The target was a bacterial PTS EIIA type-2 domain-containing protein.

Target sequence: MQVCDILTAHQVSVASEQEGVVRSKADALRRLAALLATGQQGVKSEDIERVLAERERLQSTGVGSGVAIPHGAMEGVERLIGAVLLCPKPIDFDAIDGAPVSILVAVIGPKRATGEHLKTLARISRLLRDETFRRRLLGASTGRAAFELIAAEEGRSVS

Starting minibinder: MEELREKLREAARAAIQNEDAGDEVLQEVFKYVKEFGKPGESPLESLEKIFEKLAEEVEKEEKQ

Predicted structure:
């Protein structure tokens, strides 16, 4: 399982001034929920947002180095789905190192897919532990460009 | 450190037995990394290692 296997270009967004700057943790979760809901049948963005917020409320998923990994499991989801939100203007996310967050990768999965969920989170962590890659990712001007960078880093062609 | 790894393995096994407990395993991993982060290792490196190991344990249990 690679990170690009749970994404399309439509689930990757750059929150530039033109696209609307993300201003808060709550705004980020709302944006991620909308991205996750894109192309999904029978799964409402509002329900995804609630799942992400409930998990986040227990303990921040801001893991440091400008990265957060919001996640949850929910009914009505049959496979893992992902979204990426890049914030060139970093936001306060209550991360464990106190630094603001600029890269958010969200994952929603079925309640019965714990092993797959764990593998996906491991791959996200591997991808984002590399500071050089994080810098390249934040240089992307569009969601599609960012998606292509992720796929290329994982050795995939997206043409 | 081996004792802590065993506690995480026990949590993963419990999650397999209760289909709603997967979220709890993920939450415990984040809590563990926050409380017991290693000097010289980024939280993302720690998460990668722990998630990968737990995924292996869960996958073995799911196939039985």
């Amino acid at each position: 399982m690679q990170v690009c296997d749970i994404l399309t270009a439509h689930q990757v967004s750059v929150a530039s001034e033109q696209e609307g700057v993300v201003r808060s943790k709550a705004d980020a979760l709302r944006r991620l929920a909308a991205l996750l809901a894109t192309g999904q049948q029978g799964v409402k963005s509002e329900d995804i947002e609630r799942v992400l917020a409930e998990r986040e409320r227990l303990q921040s998923t801001g893991v440091g180095s400008g990265v957060a990994i919001p996640h949850g499991a929910m009914e009505g989801v049959e496979r893992l789905i992902g979204a990426v939100l890049l914030c060139p203007k970093p936001i306060d996310f209550d991360a464990i190192d106190g630094a603001p967050v600029s890269i958010l990768v969200a994952v929603i999965g079925p309640k019965r897919a714990t092993g797959e969920h764990l593998k996906t989170l491991a791959r996200i962590s591997r991808l984002l532990r590399d500071e050089t890659f994080r810098r390249r990712l934040l240089g992307a001007s569009t969601g599609r460009a960012a998606f292509e960078l992720i796929a290329a880093e994982e050795g995939r062609s997206v043409s | 450190m081996e004792e802590l790894r065993e506690k995480l393995r026990e949590a993963a096994r419990a999650a397999i037995q209760n289909e709603d407990a997967g979220d709890e395993v993920l939450q415990e991993v984040f809590k563990y990394v926050k409380e017991f982060g290693k000097p010289g290792e980024s939280p993302l490196e720690s998460l990668e290692k722990i998630f990968e190991k737990l995924a292996e344990e869960v996958e073995k249990e799911e196939k039985q």

All structures and binding effects here were predicted rather than measured, so experiments could show something different.

Trial 1 made the binder replacements L26I and F51L. L26, in helix 2, had rested against the target's H71, H117, L118 and L121, and F51, in helix 3, against its L118, L121 and A122. The pair was predicted to strengthen binding and became the running best. I26 kept the same partners, while L51 let go of L118. Compact aliphatic side chains may have fitted this largely hydrophobic patch better, though neither replacement was tested alone.

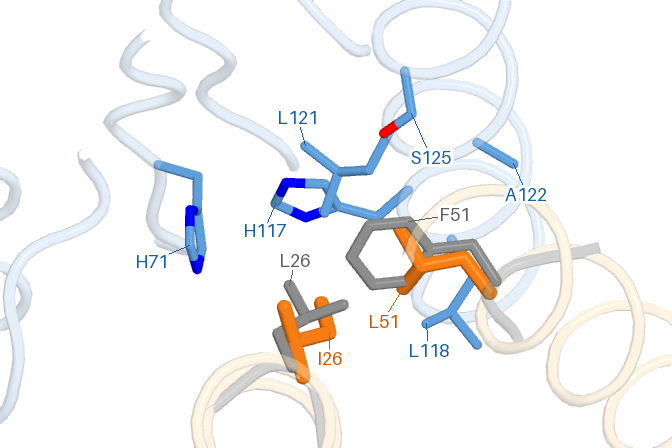
L26I and F51L, with old side chains gray and new ones orange, beside target H71, L118, L121 and A122 in blue. These views use one predicted model apiece and draw its polar contacts as dashes; only those that persist from model to model count as bonds in the text.

Trial 2 introduced K31W and L54W. K31's backbone had hydrogen-bonded to target Q59, and L54 had touched target L118. The variant scored below the running best and was dropped. Both contacts survived, and W31 also leaned on Q59, so the contacts did not explain the decline.

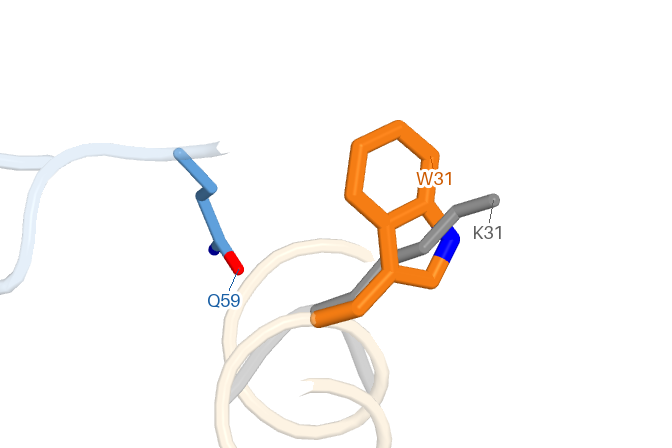
K31W beside target Q59.

Trial 3 combined I26T, facing the target's histidines and leucines, with E45Y, where glutamate had lain against target R129. This was expected to reduce affinity. Y45 kept its partner, while T26 hydrogen-bonded to target R55 and H71 but lost H117, L118 and L121. The polar bonds probably did not repay the lost hydrophobic packing.

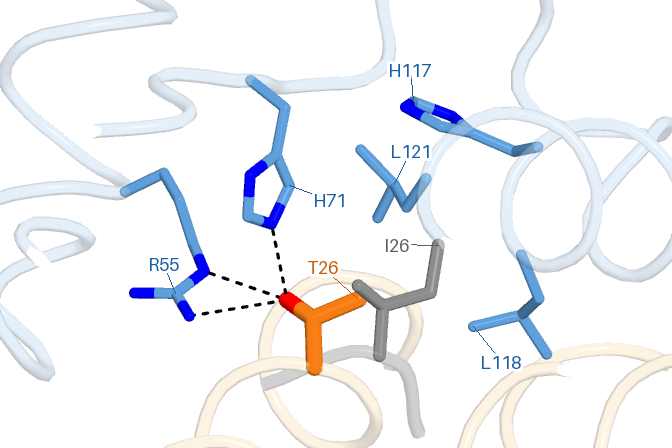
I26T among target R55, H71, H117, L118 and L121.

In trial 4, L51M and L54A replaced leucines that had covered target L121 and A122, and L118, respectively. The result was a poorer predicted binder. The new residues kept those neighbours, but binder A55 lost L118, suggesting thinner coverage of that hydrophobic side chain.

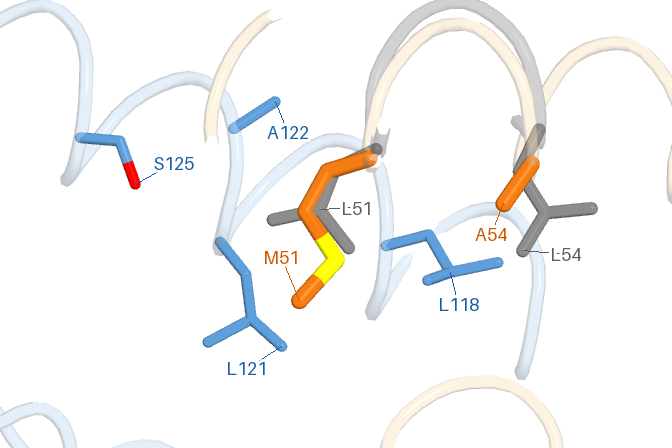
L51M and L54A near target L118, L121 and A122.

Trial 5 paired A15Y with D23P. A15 had only grazed target T114, while D23 had hydrogen-bonded to the backbone of target A73. Predicted binding was about unchanged, and the running best stayed. Y15 reached target A113, T114 and L118 and bonded to T114's backbone, whereas P23 made no lasting contact. Gain and loss may have cancelled.

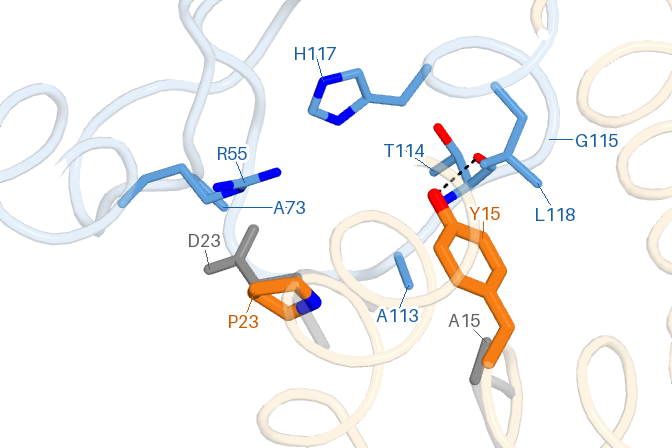
A15Y and D23P near target A73, A113, T114 and L118.

Trial 6 tested I26Y and F30Q. Both old residues had touched target H71, and F30 had also covered target T61 and V63. The replacements were predicted to weaken binding. Y26 shifted onto T61 and V63, leaving target H117 and L118, while Q30 met target Q59 and hydrogen-bonded to the S60 backbone. One tyrosine apparently could not do the work of two hydrophobic residues.

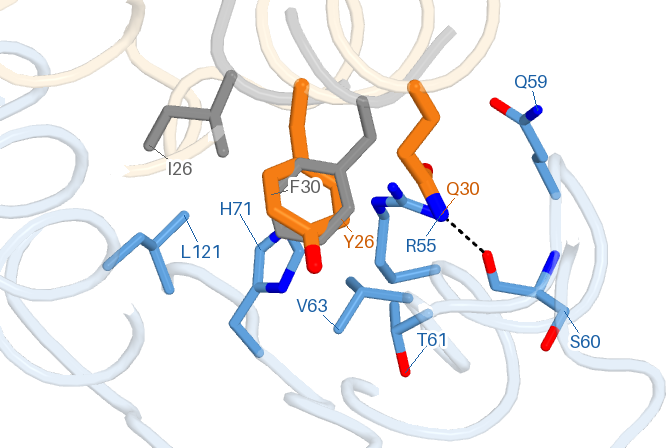
I26Y and F30Q near target Q59, S60, T61, V63 and H71.

Trial 7 made D20E and K34S, where D20 had formed a salt bridge with target K111 and K34 had leaned on target I96. It scored about level with the running best and was not kept. E20 lost the bridge, while S34 retained I96 and hydrogen-bonded to target Q59. Perhaps the bridge mattered little, or the new bond offset it.

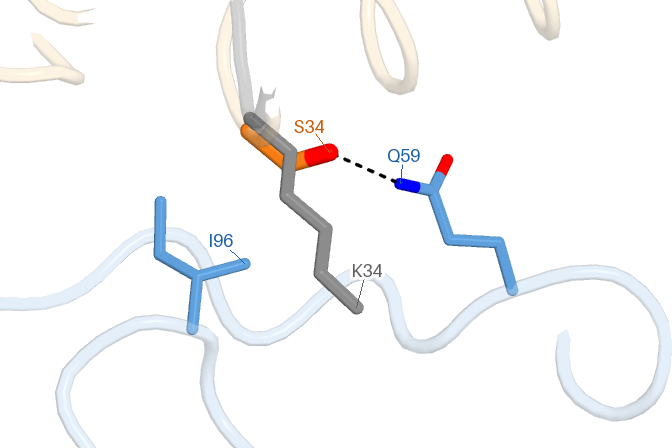
K34S beside target Q59 and I96.

Trial 8 brought K34D and L54S to positions that had touched target I96 and L118, respectively. Affinity was expected to fall. Both contacts persisted, although binder F30 lost target T61. A small polar serine was plausibly a poor cover for L118, but the aspartate could also have contributed.

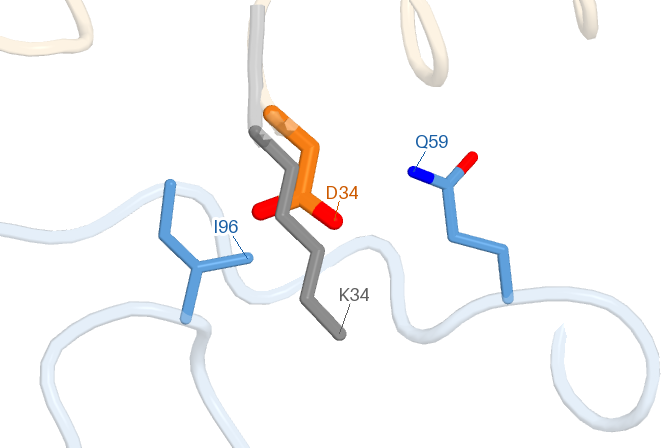
K34D beside target Q59 and I96.

Trial 9 combined L44P and E59I. L44 had nestled among target V63, V67, S125, L128 and R129, and E59 had formed a salt bridge with target K119. This was a far poorer predicted binder. P44 had no stable partner, and I59 touched K119 without the charge pairing. Emptying the leucine's pocket was probably the larger cost, and proline may also have disturbed the start of helix 3.

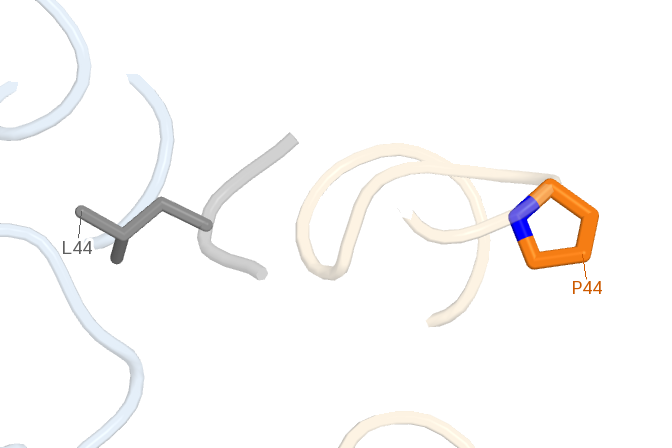
L44P, with the old binder laid onto the new pose and no target residue near enough to draw.

Trial 10 joined the reversal I26L, at the target's hydrophobic patch, with E48R. E48 had touched target S125 and R126 and formed a salt bridge with R129. The design scored below the running best. L26 kept the isoleucine's partners, but R48 brought positive charge close to both target arginines, making repulsion a likely contributor.

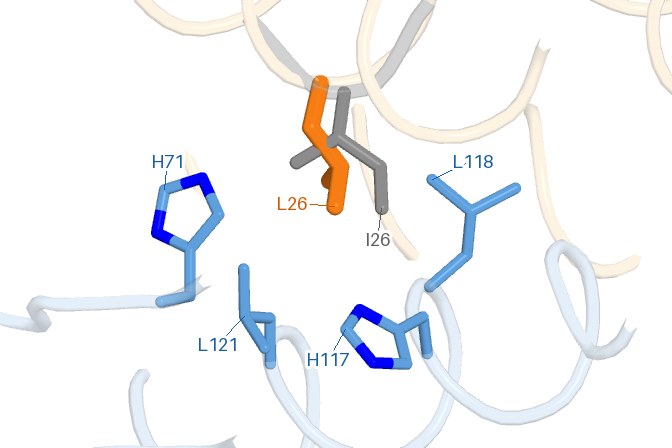
I26L among target H71, H117, L118 and L121.

Trial 11 introduced E19P and K34P. E19 had touched target K111 and R112 while lying near the like-charged E75, and K34 had contacted target I96. Expected affinity hardly moved, so neither replacement was adopted. P19 retained R112, and P34 lost its contact. Relief from repulsion may have balanced the lost packing.

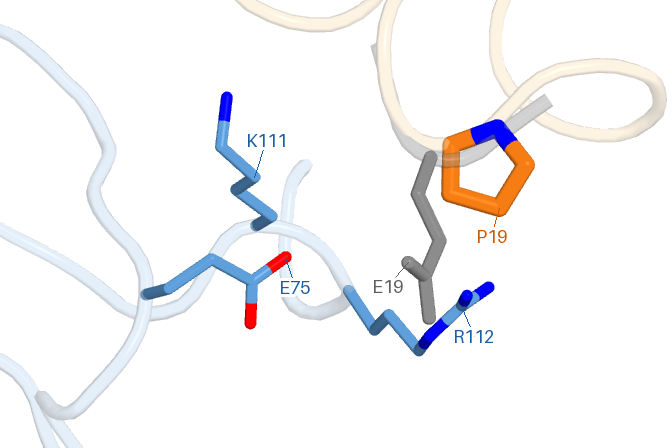
E19P near target E75, K111 and R112.

In trial 12, the replacements were L47P and L54M. L47 had only brushed target V63, I69 and S125, while L54 had rested on target L118. Binding was predicted to weaken greatly. The binder could not be placed reliably, leaving no contacts to interpret. Proline lacks the backbone hydrogen that helices use for bonding and probably disrupted helix 3.

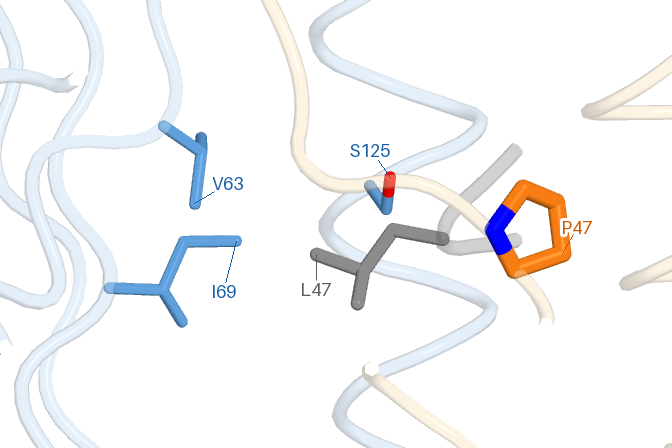
L47P with target V63, I69 and S125.

Trial 13 applied D20W and I26Y to the residues that had bridged to target K111 and filled the patch around target L121. The variant scored far below the running best. W20 found no consistent partner, and Y26 hydrogen-bonded to target H117 but lost L121. Tyrosine may have been too bulky here, as in trial 6, though the tryptophan's share was unknown.

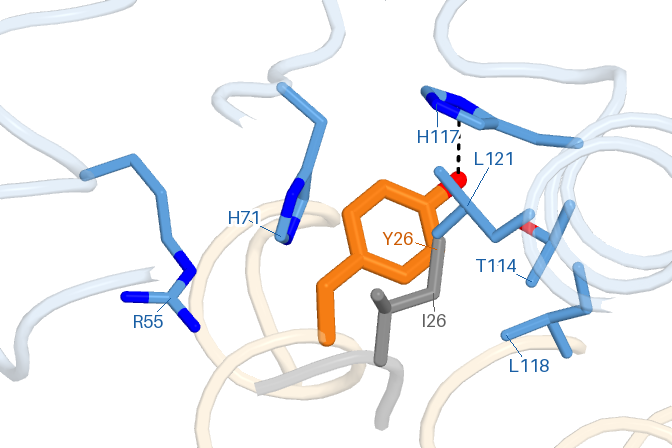
I26Y among target H71, H117, L118 and L121.

Trial 14 paired L47S with the reversal L51F. L47 had been at the fringe of the interface, and L51 had sat on target L121 and A122. Together they were expected to reduce affinity. S47 hydrogen-bonded to target S125 and F51 kept both partners, but binder I26 lost L121. The ring may have crowded the patch, or serine may have destabilized the helix.

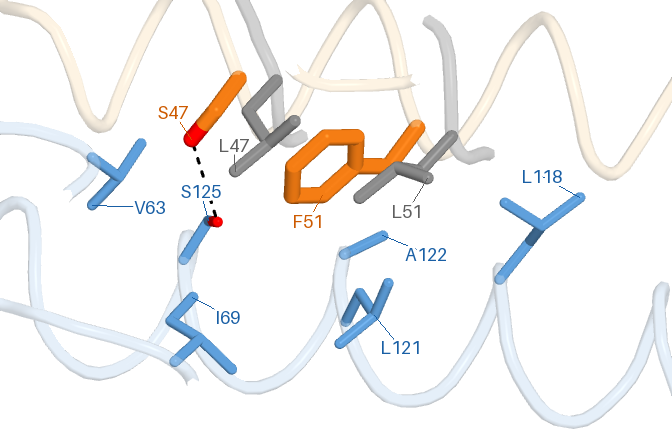
L47S and L51F near target V63, L121, A122 and S125.

Trial 15 made D23Y and E52M. D23 had bonded to the backbone of target A73, while E52 had scarcely reached target A122. A poorer predicted binder resulted. Y23 touched target A73, K111 and H117 and hydrogen-bonded to H117 and the P110 backbone, while M52 settled against A122. These added contacts left the outcome unexplained.

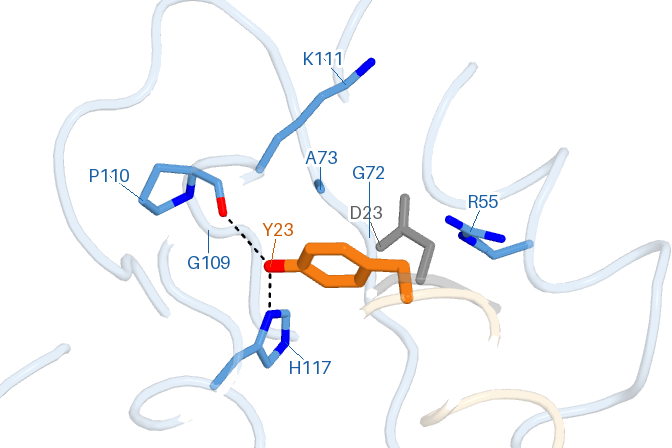
D23Y near target A73, P110, K111 and H117.

Trial 16 tested F30M and L47F. F30 had covered target T61, V63 and H71, and L47 had skimmed target V63, I69 and S125. The pair was predicted to weaken binding. F47 engaged its neighbours more fully, while M30 gained target Q59 and I96 but lost H71. Binder D20 and D23 also lost their polar bonds, suggesting that helix 2 had shifted unfavorably.

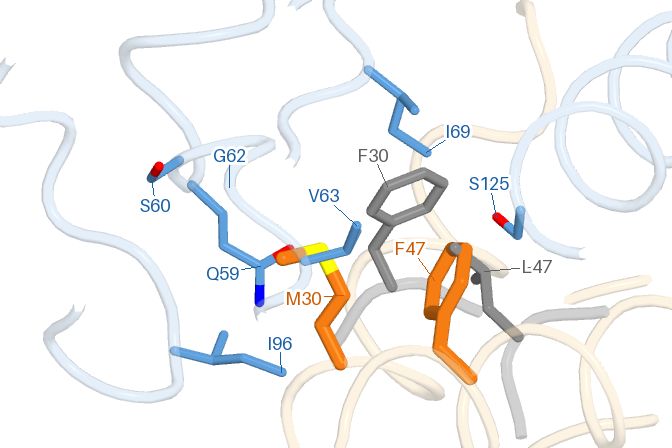
F30M and L47F near target Q59, V63, I69, I96 and S125.

Trial 17 combined I26L, at the hydrophobic patch, with K31R, where the backbone had bonded to target Q59. It scored below the running best. R31 preserved that bond, but L26 lost target H117 and binder D23 lost target A73. Alongside trial 10, this hinted that isoleucine's branching suited the site better than leucine's.

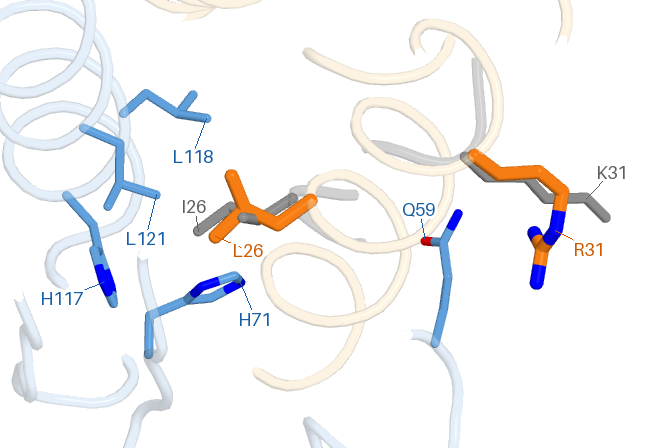
I26L and K31R near target Q59, H71, H117, L118 and L121.

Trial 18 made E19P and K31Q. E19 had lain by target E75, K111 and R112, and K31 had held target Q59 only through its backbone. The pair was expected to enhance affinity and became the running best. P19 touched K111 and R112 without a negative charge near E75, while Q31 kept the backbone bond and added packing and another hydrogen bond to Q59. Either could have helped, since E19P had a different companion in trial 11.

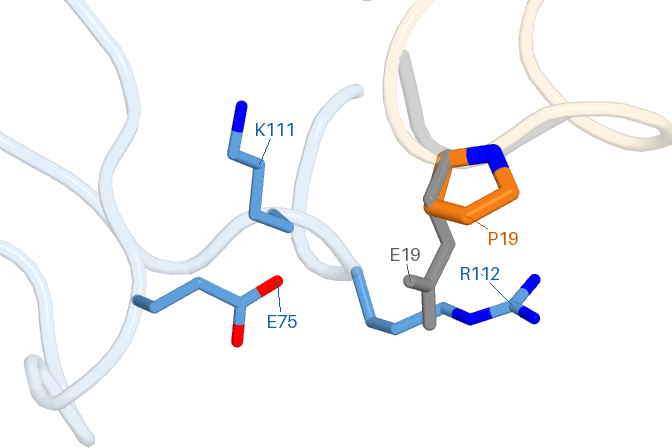
E19P near target E75, K111 and R112.

The overall best carried E19P, L26I, K31Q and F51L. It was a far better predicted binder than the start, with a confidently modelled interface.

Final sequence: MEELREKLREAARAAIQNPDAGDEVIQEVFQYVKEFGKPGESPLESLEKILEKLAEEVEKEEKQ

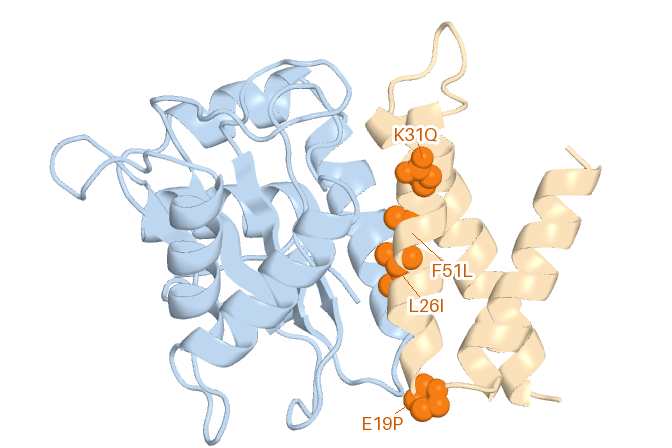
The final complex, with the target pale blue, the binder pale orange and side chains that differ from the start as orange spheres.

The predictions favored a hydrophobic face on binder helices 2 and 3: isoleucine at 26 against target H71, H117, L118 and L121, phenylalanine at 30 over target T61, V63 and H71, leucine at 44 in the pocket by target V67 and L128, and leucines at 51 and 54 over target L121 and L118. Around that face, they favored glutamine at 31 for target Q59, uncharged proline at 19 near target E75, and glutamates at 48 and 59 facing target R126, R129 and K119. Binder positions 15, 20, 23 and 34 tolerated some changes without a net gain.

They disfavored threonine or tyrosine at binder position 26, loss of the ring at 30, proline at 44 or 47, positive charge at 48, and every replacement tried at 54. Extra hydrogen bonds generally did not rescue designs that gave up central hydrophobic packing. Because all replacements came in pairs, each single-position preference remained an inference.